# Reading the interface of a minibinder against bacterial lactoylglutathione lyase

Target, a bacterial lactoylglutathione lyase: MRYLHTMVRVKDLDASLAFYTTLFGLEEIRRHENEKGRFTLVFLAARDDLDRARSEKAPCLELTYNWDTEDYSGGRNFGHLAYEVDDIYAICQKLMENGITINRPPRDGNMAFVRSPDGISIEILQKGSPLPAAEPWASMGNTGVW

Starting minibinder, 83 residues: SADAAERKRLLRELYGYVRKYGMNGVDYKELSLSQLRGLLRFAENNLPKYPPQALRAAARMKAARRAAGTESEDEKEAEAEAQ

Computed backbone of the complex, before any changes:
């Protein structure tokens, strides 16, 4: 058994691609449009996974964009996606500077939570040891739910 | 060209959001037309939804980085933000 991908639905593909790629740092590796089904699939991979994702099609995040747009709601059941990053302060700073709420800030230099434009919860974890505590993160409070 | 004209329009609109909401940490000159369209769609859909305090925090961080080359502006900004 091998894990391939998790799929999430997105209301606005262009906005979600800006979030997941330009802001968050994933890369698009594959795309498929189905005119009969009226949807677009986009497969994203983390930088460190690119070679494997391209050659073996895993691990990926799959975005499903239905052309006949509908509203999506989260449930309490689904938890979150998780990504390990080289510098948790750098990615949180970039996200916050681009208007993304840091729902749970990296006060300990180790873990943070944000949400996608469609409300998908994303855990961000510091690769290796936690970074030394630093402002503004160390004193930043939680915002909203994640 | 049509691509150059579209790029100019997209950048003008995005810089309006940068000025109003402080969207930073992105090298807009390195983005493709598709990435610029996507980022504009993101801004249109998401920036009005964020709390003003998150946007003010981002603006403060931008100003702090800029202040590495300026003097009195930081003192004035810090005083204004103490309100």
């Amino acid at each position: 058994m091998r894990y391939l991908h998790t799929m999430v639905r997105v209301k606005d593909l262009d906005a979600s691609l800006a979030f997941y790629t330009t802001l968050f740092g994933l890369e698009e590796i594959r795309r498929h449009e189905n005119e009969k089904g009226r949807f677009t699939l986009v497969f994203l991979a983390a930088r460190d996974d690119l070679d494997r994702a391209r050659s073996e099609k895993a691990p990926c995040l799959e975005l499903t964009y239905n052309w006949d747009t509908e509203d999506y709601s989260g449930g309490r059941n689904f938890g979150h996606l998780a990504y390990e990053v080289d510098d948790i302060y750098a990615i949180c700073q970039k996200l916050m500077e681009n208007g993304i709420t840091i729902n749970r800030p990296p006060r300990d230099g180790n873990m943070a939570f944000v949400r996608s434009p469609d409300g998908i919860s994303i855990e961000i974890l510091q690769k290796g040891s936690p970074l030394p505590a630093a402002e503004p993160w160390a004193s930043m409070g939680n915002t909203g739910v994640w | 060209s049509a691509d150059a004209a579209e790029r100019k329009r997209l950048l003008r609109e995005l810089y309006g959001y940068v000025r109003k909401y402080g969207m930073n940490g992105v090298d807009y000159k390195e983005l493709s037309l598709s990435q610029l369209r996507g980022l504009l769609r993101f801004a249109e859909n998401n920036l009005p939804k964020y709390p003003p305090q998150a946007l003010r925090a981002a603006a403060r961080m931008k100003a702090a980085r800029r202040a590495a080359g300026t003097e009195s502006e930081d003192e004035k900004e810090a005083e204004a933000e103490a309100q």

The site combined a hydrophobic patch with polar edges. Binder F42, on helix 2, lay against target A15, F19, L23, I100 and P117, with binder L39 beside it. At one edge, binder R41 and N45 engaged target D12. At the other, binder loop residues N24 and Y50 met the target's E97 to G99 stretch, where a helix runs into a loop.

All structures and binding outcomes here were computed, and none was measured.

## 1. N24F+M61I

Carrying N24F+M61I, the binder was predicted to be weaker than the start, which remained the working design. Binder N24 had rested on target E97 and made a backbone hydrogen bond to N98, while binder M61, on helix 3, had no steady partner. The variant had no reliable pose, so the cause stayed uncertain.

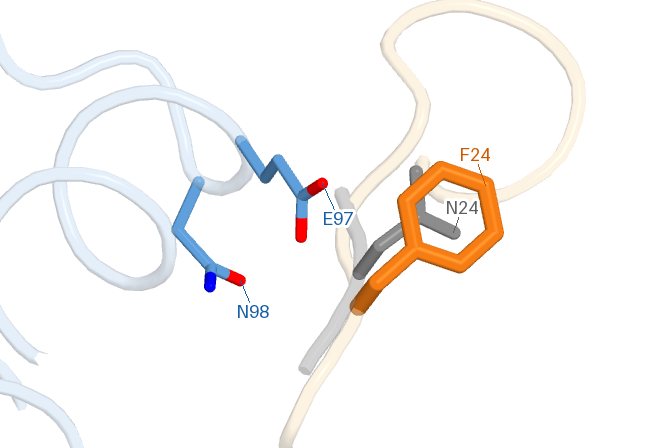
N24F beside target E97 and N98, with the old side chain gray, the new one orange and target residues blue. Each close-up shows one of several predicted models, with close polar atoms joined by dashes; some don't hold up in repeat predictions, and the text doesn't count them.

## 2. L31A+K62R

With L31A+K62R, the binder ranked below the working design in predicted binding. Binder loop residue L31 had leaned on target T22, whereas K62 on helix 3 made no lasting contact. Alanine may have been too short to reach the threonine, but the variant could not be placed with confidence.

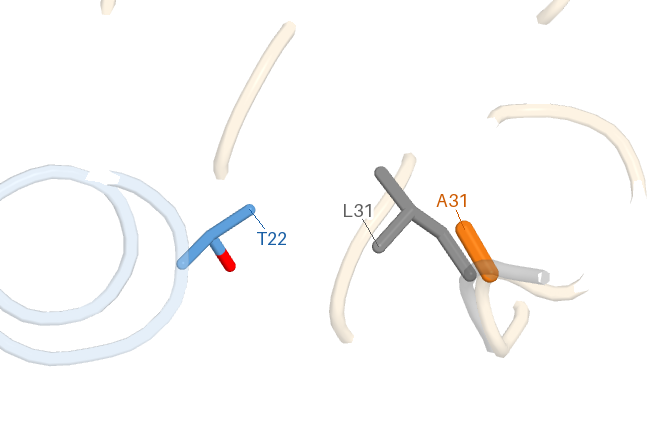
L31A beside target T22.

## 3. N24L+F42S

What N24L+F42S did was sharply reduce predicted binding. Serine removed the binder ring that had covered target F19, L23, I100 and P117, and a small hydroxyl group is a poor substitute on such a surface. That seemed the likelier cause, although binder N24 changed too and no dependable pose emerged.

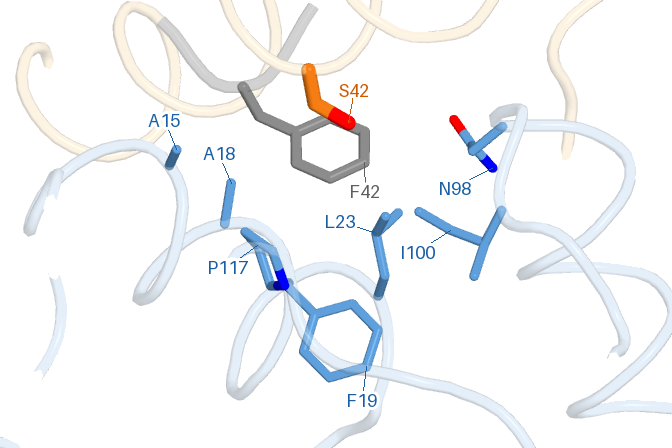
F42S among target residues including F19, L23, I100 and P117.

## 4. F42R+A58K

The computed effect of F42R+A58K was strongly unfavorable for binding. Binder A58, on helix 3, had no steady contact to lose, so suspicion again fell on position 42. Arginine would bring a charge into the hydrophobic patch, which is usually costly. Without a trustworthy pose, that remained an inference.

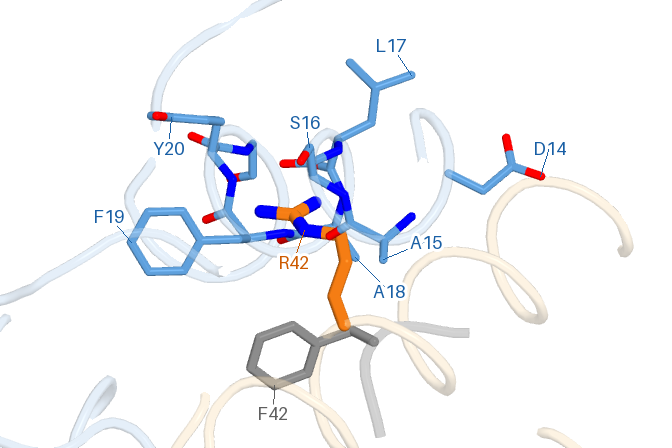
F42R, laid onto the earlier design's pose, near target A15, A18 and F19.

## 5. G38Y+L39Y

Carrying G38Y+L39Y, the binder was expected to be far weaker than the working design. On helix 2, G38 had grazed target D14, A15 and A18, and binder L39 had sat against target A18 and L23. The tyrosines plausibly crowded this close approach between helices, though the model gave no settled arrangement.

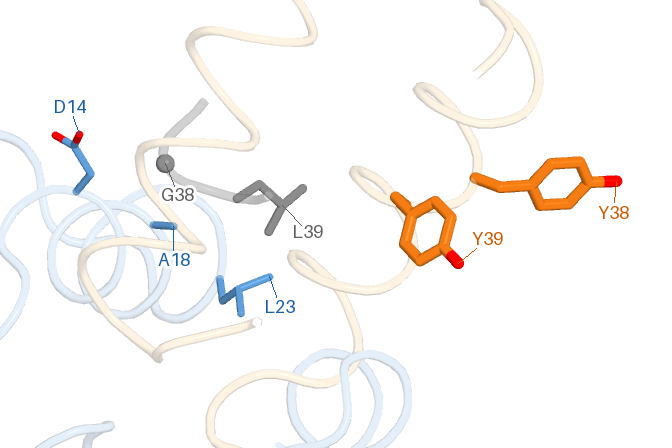
G38Y+L39Y, laid onto the earlier design's pose, with target D14, A18 and L23.

## 6. A54Q+A58I

With A54Q+A58I, the binder ranked above the working design in predicted binding and replaced it. These helix 3 alanines had offered little beyond A54 brushing target M96. Now Q54 lay against target M96 and I102 and hydrogen-bonded to the I102 backbone, while binder I58 covered target M96 and E97. The longer side chains apparently bridged a gap, though their shares could not be separated. Elsewhere, binder V26 and P51 reached target T22 and T143, respectively.

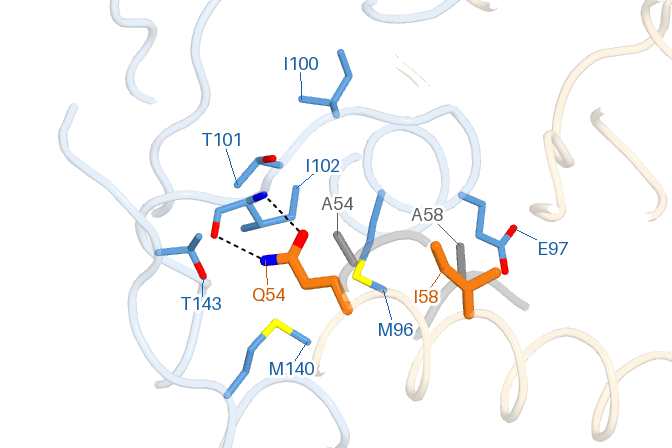
A54Q+A58I with target residues including M96, E97 and I102.

## 7. Y21W+L39F

What Y21W+L39F did was lower predicted binding. Binder position 21, on helix 1, only skimmed target E97 with either ring. Binder F39 kept the leucine's contacts with target A18 and L23 and added T22 and N98, while binder Y50 lost a hydrogen bond to the target E97 backbone. The extra bulk may have shifted the fit, but the contacts did not clearly explain the decline.

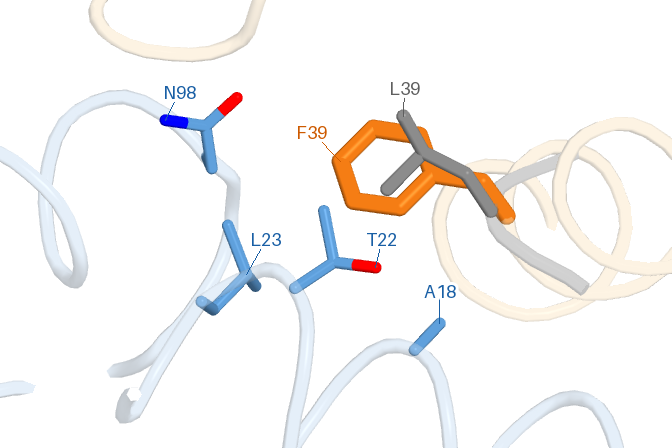
L39F with target A18, T22, L23 and N98.

## 8. Y50M

The predicted effect of Y50M was strongly favorable, and the mutation joined the working design. In the binder loop after helix 2, tyrosine had hydrogen-bonded to the backbone of target M96, E97 and G99. Methionine gave up those bonds and settled along target M96, G99, I100 and T101, and binder G25 gained a backbone hydrogen bond to target K94. A flexible, nonpolar chain probably fitted this turn better than a rigid ring, whose hydrogen bonds had to compete with water.

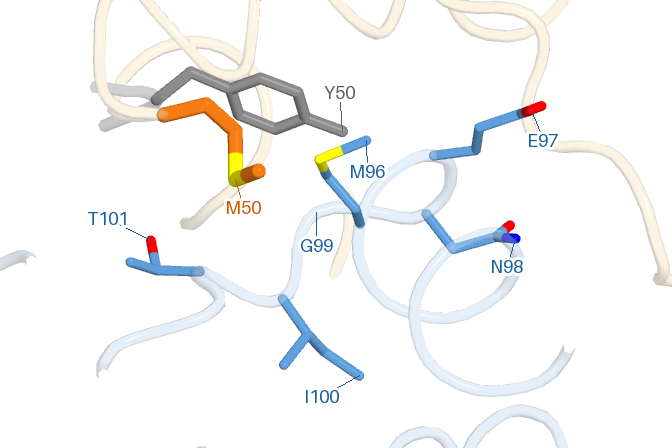
Y50M against the target stretch from M96 to T101.

## 9. L39V

Carrying L39V, the binder was predicted to be about as strong as the working design, so leucine stayed. The helix 2 side chain traded contact with target L23 for T22. This position seemed to accept a smaller aliphatic residue, whereas both variants with a ring there had fared worse.

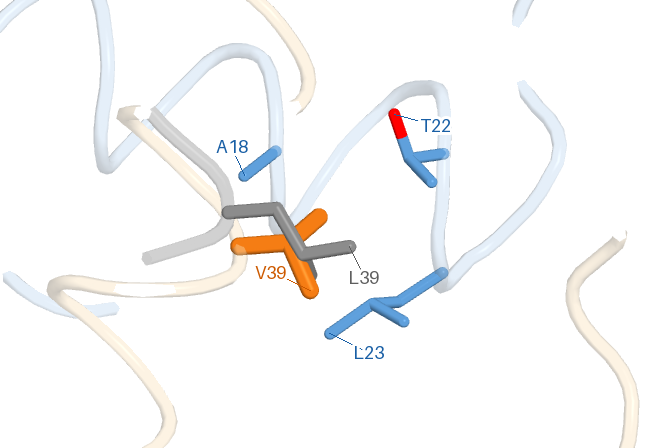
L39V with target A18, T22 and L23.

## 10. M23F+S34Y

With M23F+S34Y, the binder ranked far below the working design in predicted binding. On helix 2, S34 had hardly reached target D14; tyrosine hydrogen-bonded to it and touched target L17. Binder F23 lay on target E97 and N98 but lacked methionine's main-chain bond to E97, and the bond from binder G25 to target K94 also went. Disturbing this binder loop may have outweighed the added contacts.

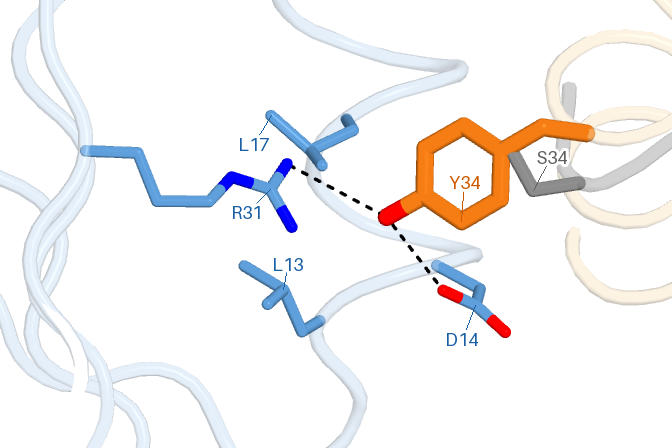
S34Y with target L13, D14, L17 and R31.

## 11. Y28L+L47F

What Y28L+L47F did was boost predicted binding, and both mutations were carried forward. On helix 2, F47 kept leucine's contacts with target N98 and G99 and extended to E97. Binder loop position 28 went from a glancing touch on target N98 to no steady contact. A flat ring spread over the target's turn was a plausible source of the gain, though neither mutation was tested alone.

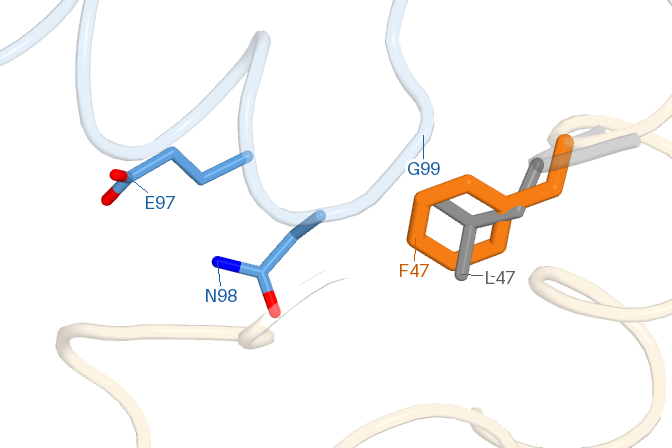
L47F with target E97, N98 and G99.

## 12. R41K+M50L

The computed effect of R41K+M50L was roughly neutral for binding, and neither mutation was kept. Lysine on helix 2 preserved arginine's salt bridges to target D12 and D14, suggesting that either positive group served. Binder L50 held on to target G99 but lost M96, at little apparent cost.

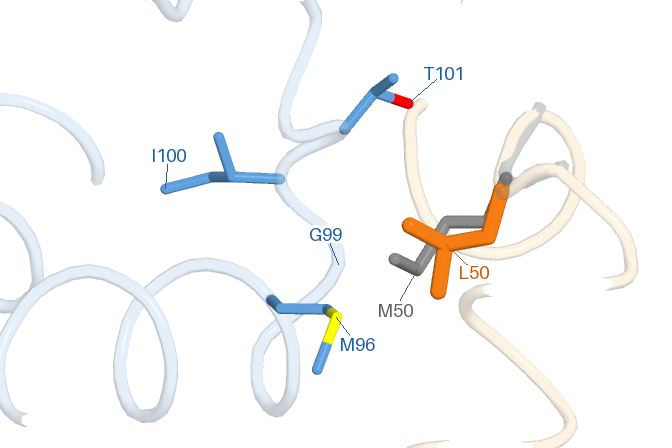
M50L with target M96, G99, I100 and T101.

## 13. V26Y+I58K

Carrying V26Y+I58K, the binder was predicted to be much weaker than the working design. Binder loop residue 26 left target T22 for L23 and N98, hydrogen-bonding to the latter. Meanwhile binder M23 lost its main-chain bond to target E97, and binder L31 came off target T22. Binder K58 still touched target M96 and E97. Either a displaced loop or a charge against the target methionine could have been responsible.

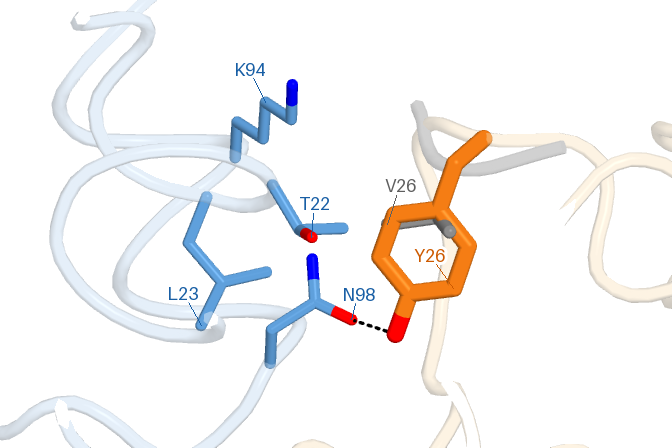
V26Y with target T22, L23, K94 and N98.

## 14. M23S+Q54R

With M23S+Q54R, the binder fell far below the working design in modelled binding. Binder S23 retained a backbone bond to target E97 but no longer covered N98. Binder R54 kept the bond to the target I102 backbone and added bonds to G141 and T143, yet stopped packing against I102. Its neighbour Q53 lost its hold on target S139, M140 and G141. Arginine may have been too long here, though the loop mutation could also have contributed.

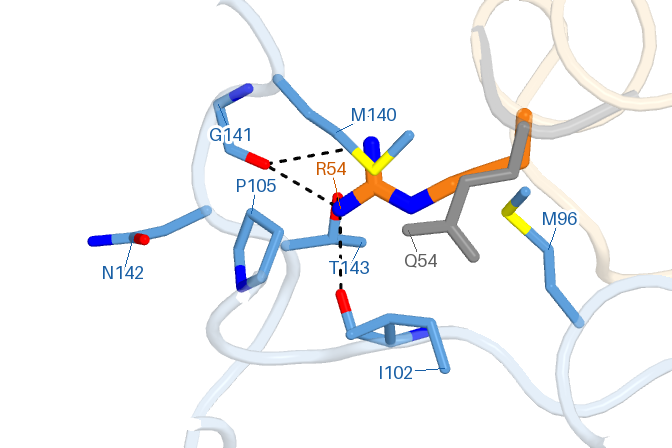
Q54R with target residues including M96, I102, M140, G141 and T143.

## 15. Q35I+M50I

What Q35I+M50I did was leave predicted binding much as it was, so the working design stood. On helix 2, position 35 exchanged a faint contact with target T22 for packing against L17 and A18. Binder I50, like leucine before it, kept target G99 and lost M96. The changes were either minor or offset each other.

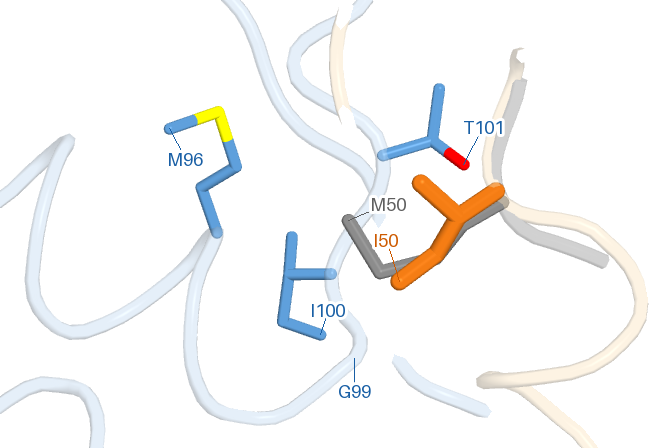
M50I with target M96, G99, I100 and T101.

## 16. Q35L+I58H

The predicted effect of Q35L+I58H was unfavorable for binding. Binder L35 reached target L17, while binder H58 kept target E97 but lost M96. A polar ring may have fitted poorly between helix 3 and the target, although Q35L could not be excluded as the cause.

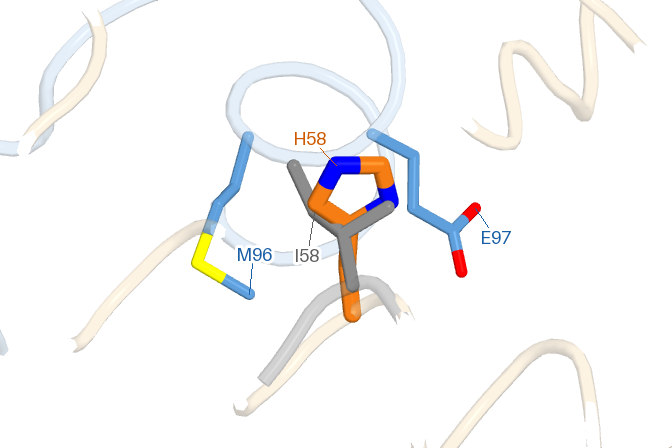
I58H with target M96 and E97.

## 17. L31H+I58S

Carrying L31H+I58S, the binder was expected to be little different from the working design, which was retained. Binder H31 still reached target T22. Binder S58 kept target E97 and lost M96, while binder M50 gained target I100 and T101. Losing the contact between position 58 and target M96 therefore seemed insufficient to explain the previous variant's decline.

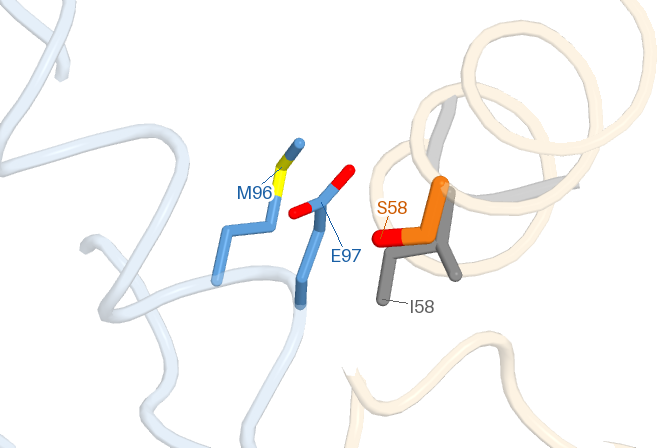
I58S with target M96 and E97.

## 18. Q53M

With Q53M, the binder ranked alongside the working design in predicted binding, and glutamine stayed. Methionine on helix 3 preserved the contact with target M140 but gave up hydrogen bonds to the S139 and G141 backbone. Those bonds apparently added little net benefit, so their loss alone was unlikely to explain M23S+Q54R.

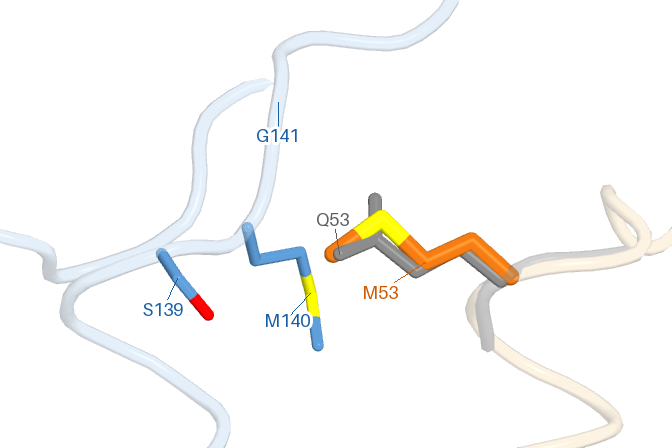
Q53M with target S139, M140 and G141.

## The best design and what the target wanted

The best design was variant 11, which carried Y28L+L47F+Y50M+A54Q+A58I and ranked far above the start in predicted binding.

Its sequence: SADAAERKRLLRELYGYVRKYGMNGVDLKELSLSQLRGLLRFAENNFPKMPPQQLRAIARMKAARRAAGTESEDEKEAEAEAQ

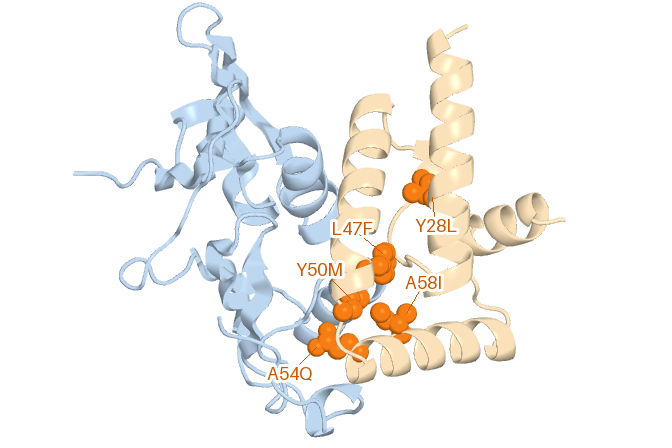
The final complex, with the target pale blue, the binder pale orange and side chains that differ from the start as orange spheres.

On helix 2, the predictions favored keeping F42 over target F19, L23, I100 and P117, with a modest aliphatic residue at binder position 39. Arginine or lysine at binder position 41 suited target D12 and D14. Variants with serine or arginine at 42, or rings at 38 or 39, fared worse, always as double mutants.

Around target M96 to I102, the clearest preference was for methionine over tyrosine at binder position 50, with leucine and isoleucine apparently tolerated. The predictions also favored binder F47, which arrived with L28, and the pair Q54 and I58. Glutamine offered both packing and a hydrogen bond to the target backbone. Position 58 seemed to accept serine, whereas variants with lysine or histidine there, or arginine at 54, lost ground.

Finally, the predictions favored preserving the binder loop from M23 to V26, whose backbone bonded to target K94, E97 and N98. Every variant that mutated it ranked lower, although each carried another change. Large side chains that added contacts while loosening their neighbours' hold were generally best avoided.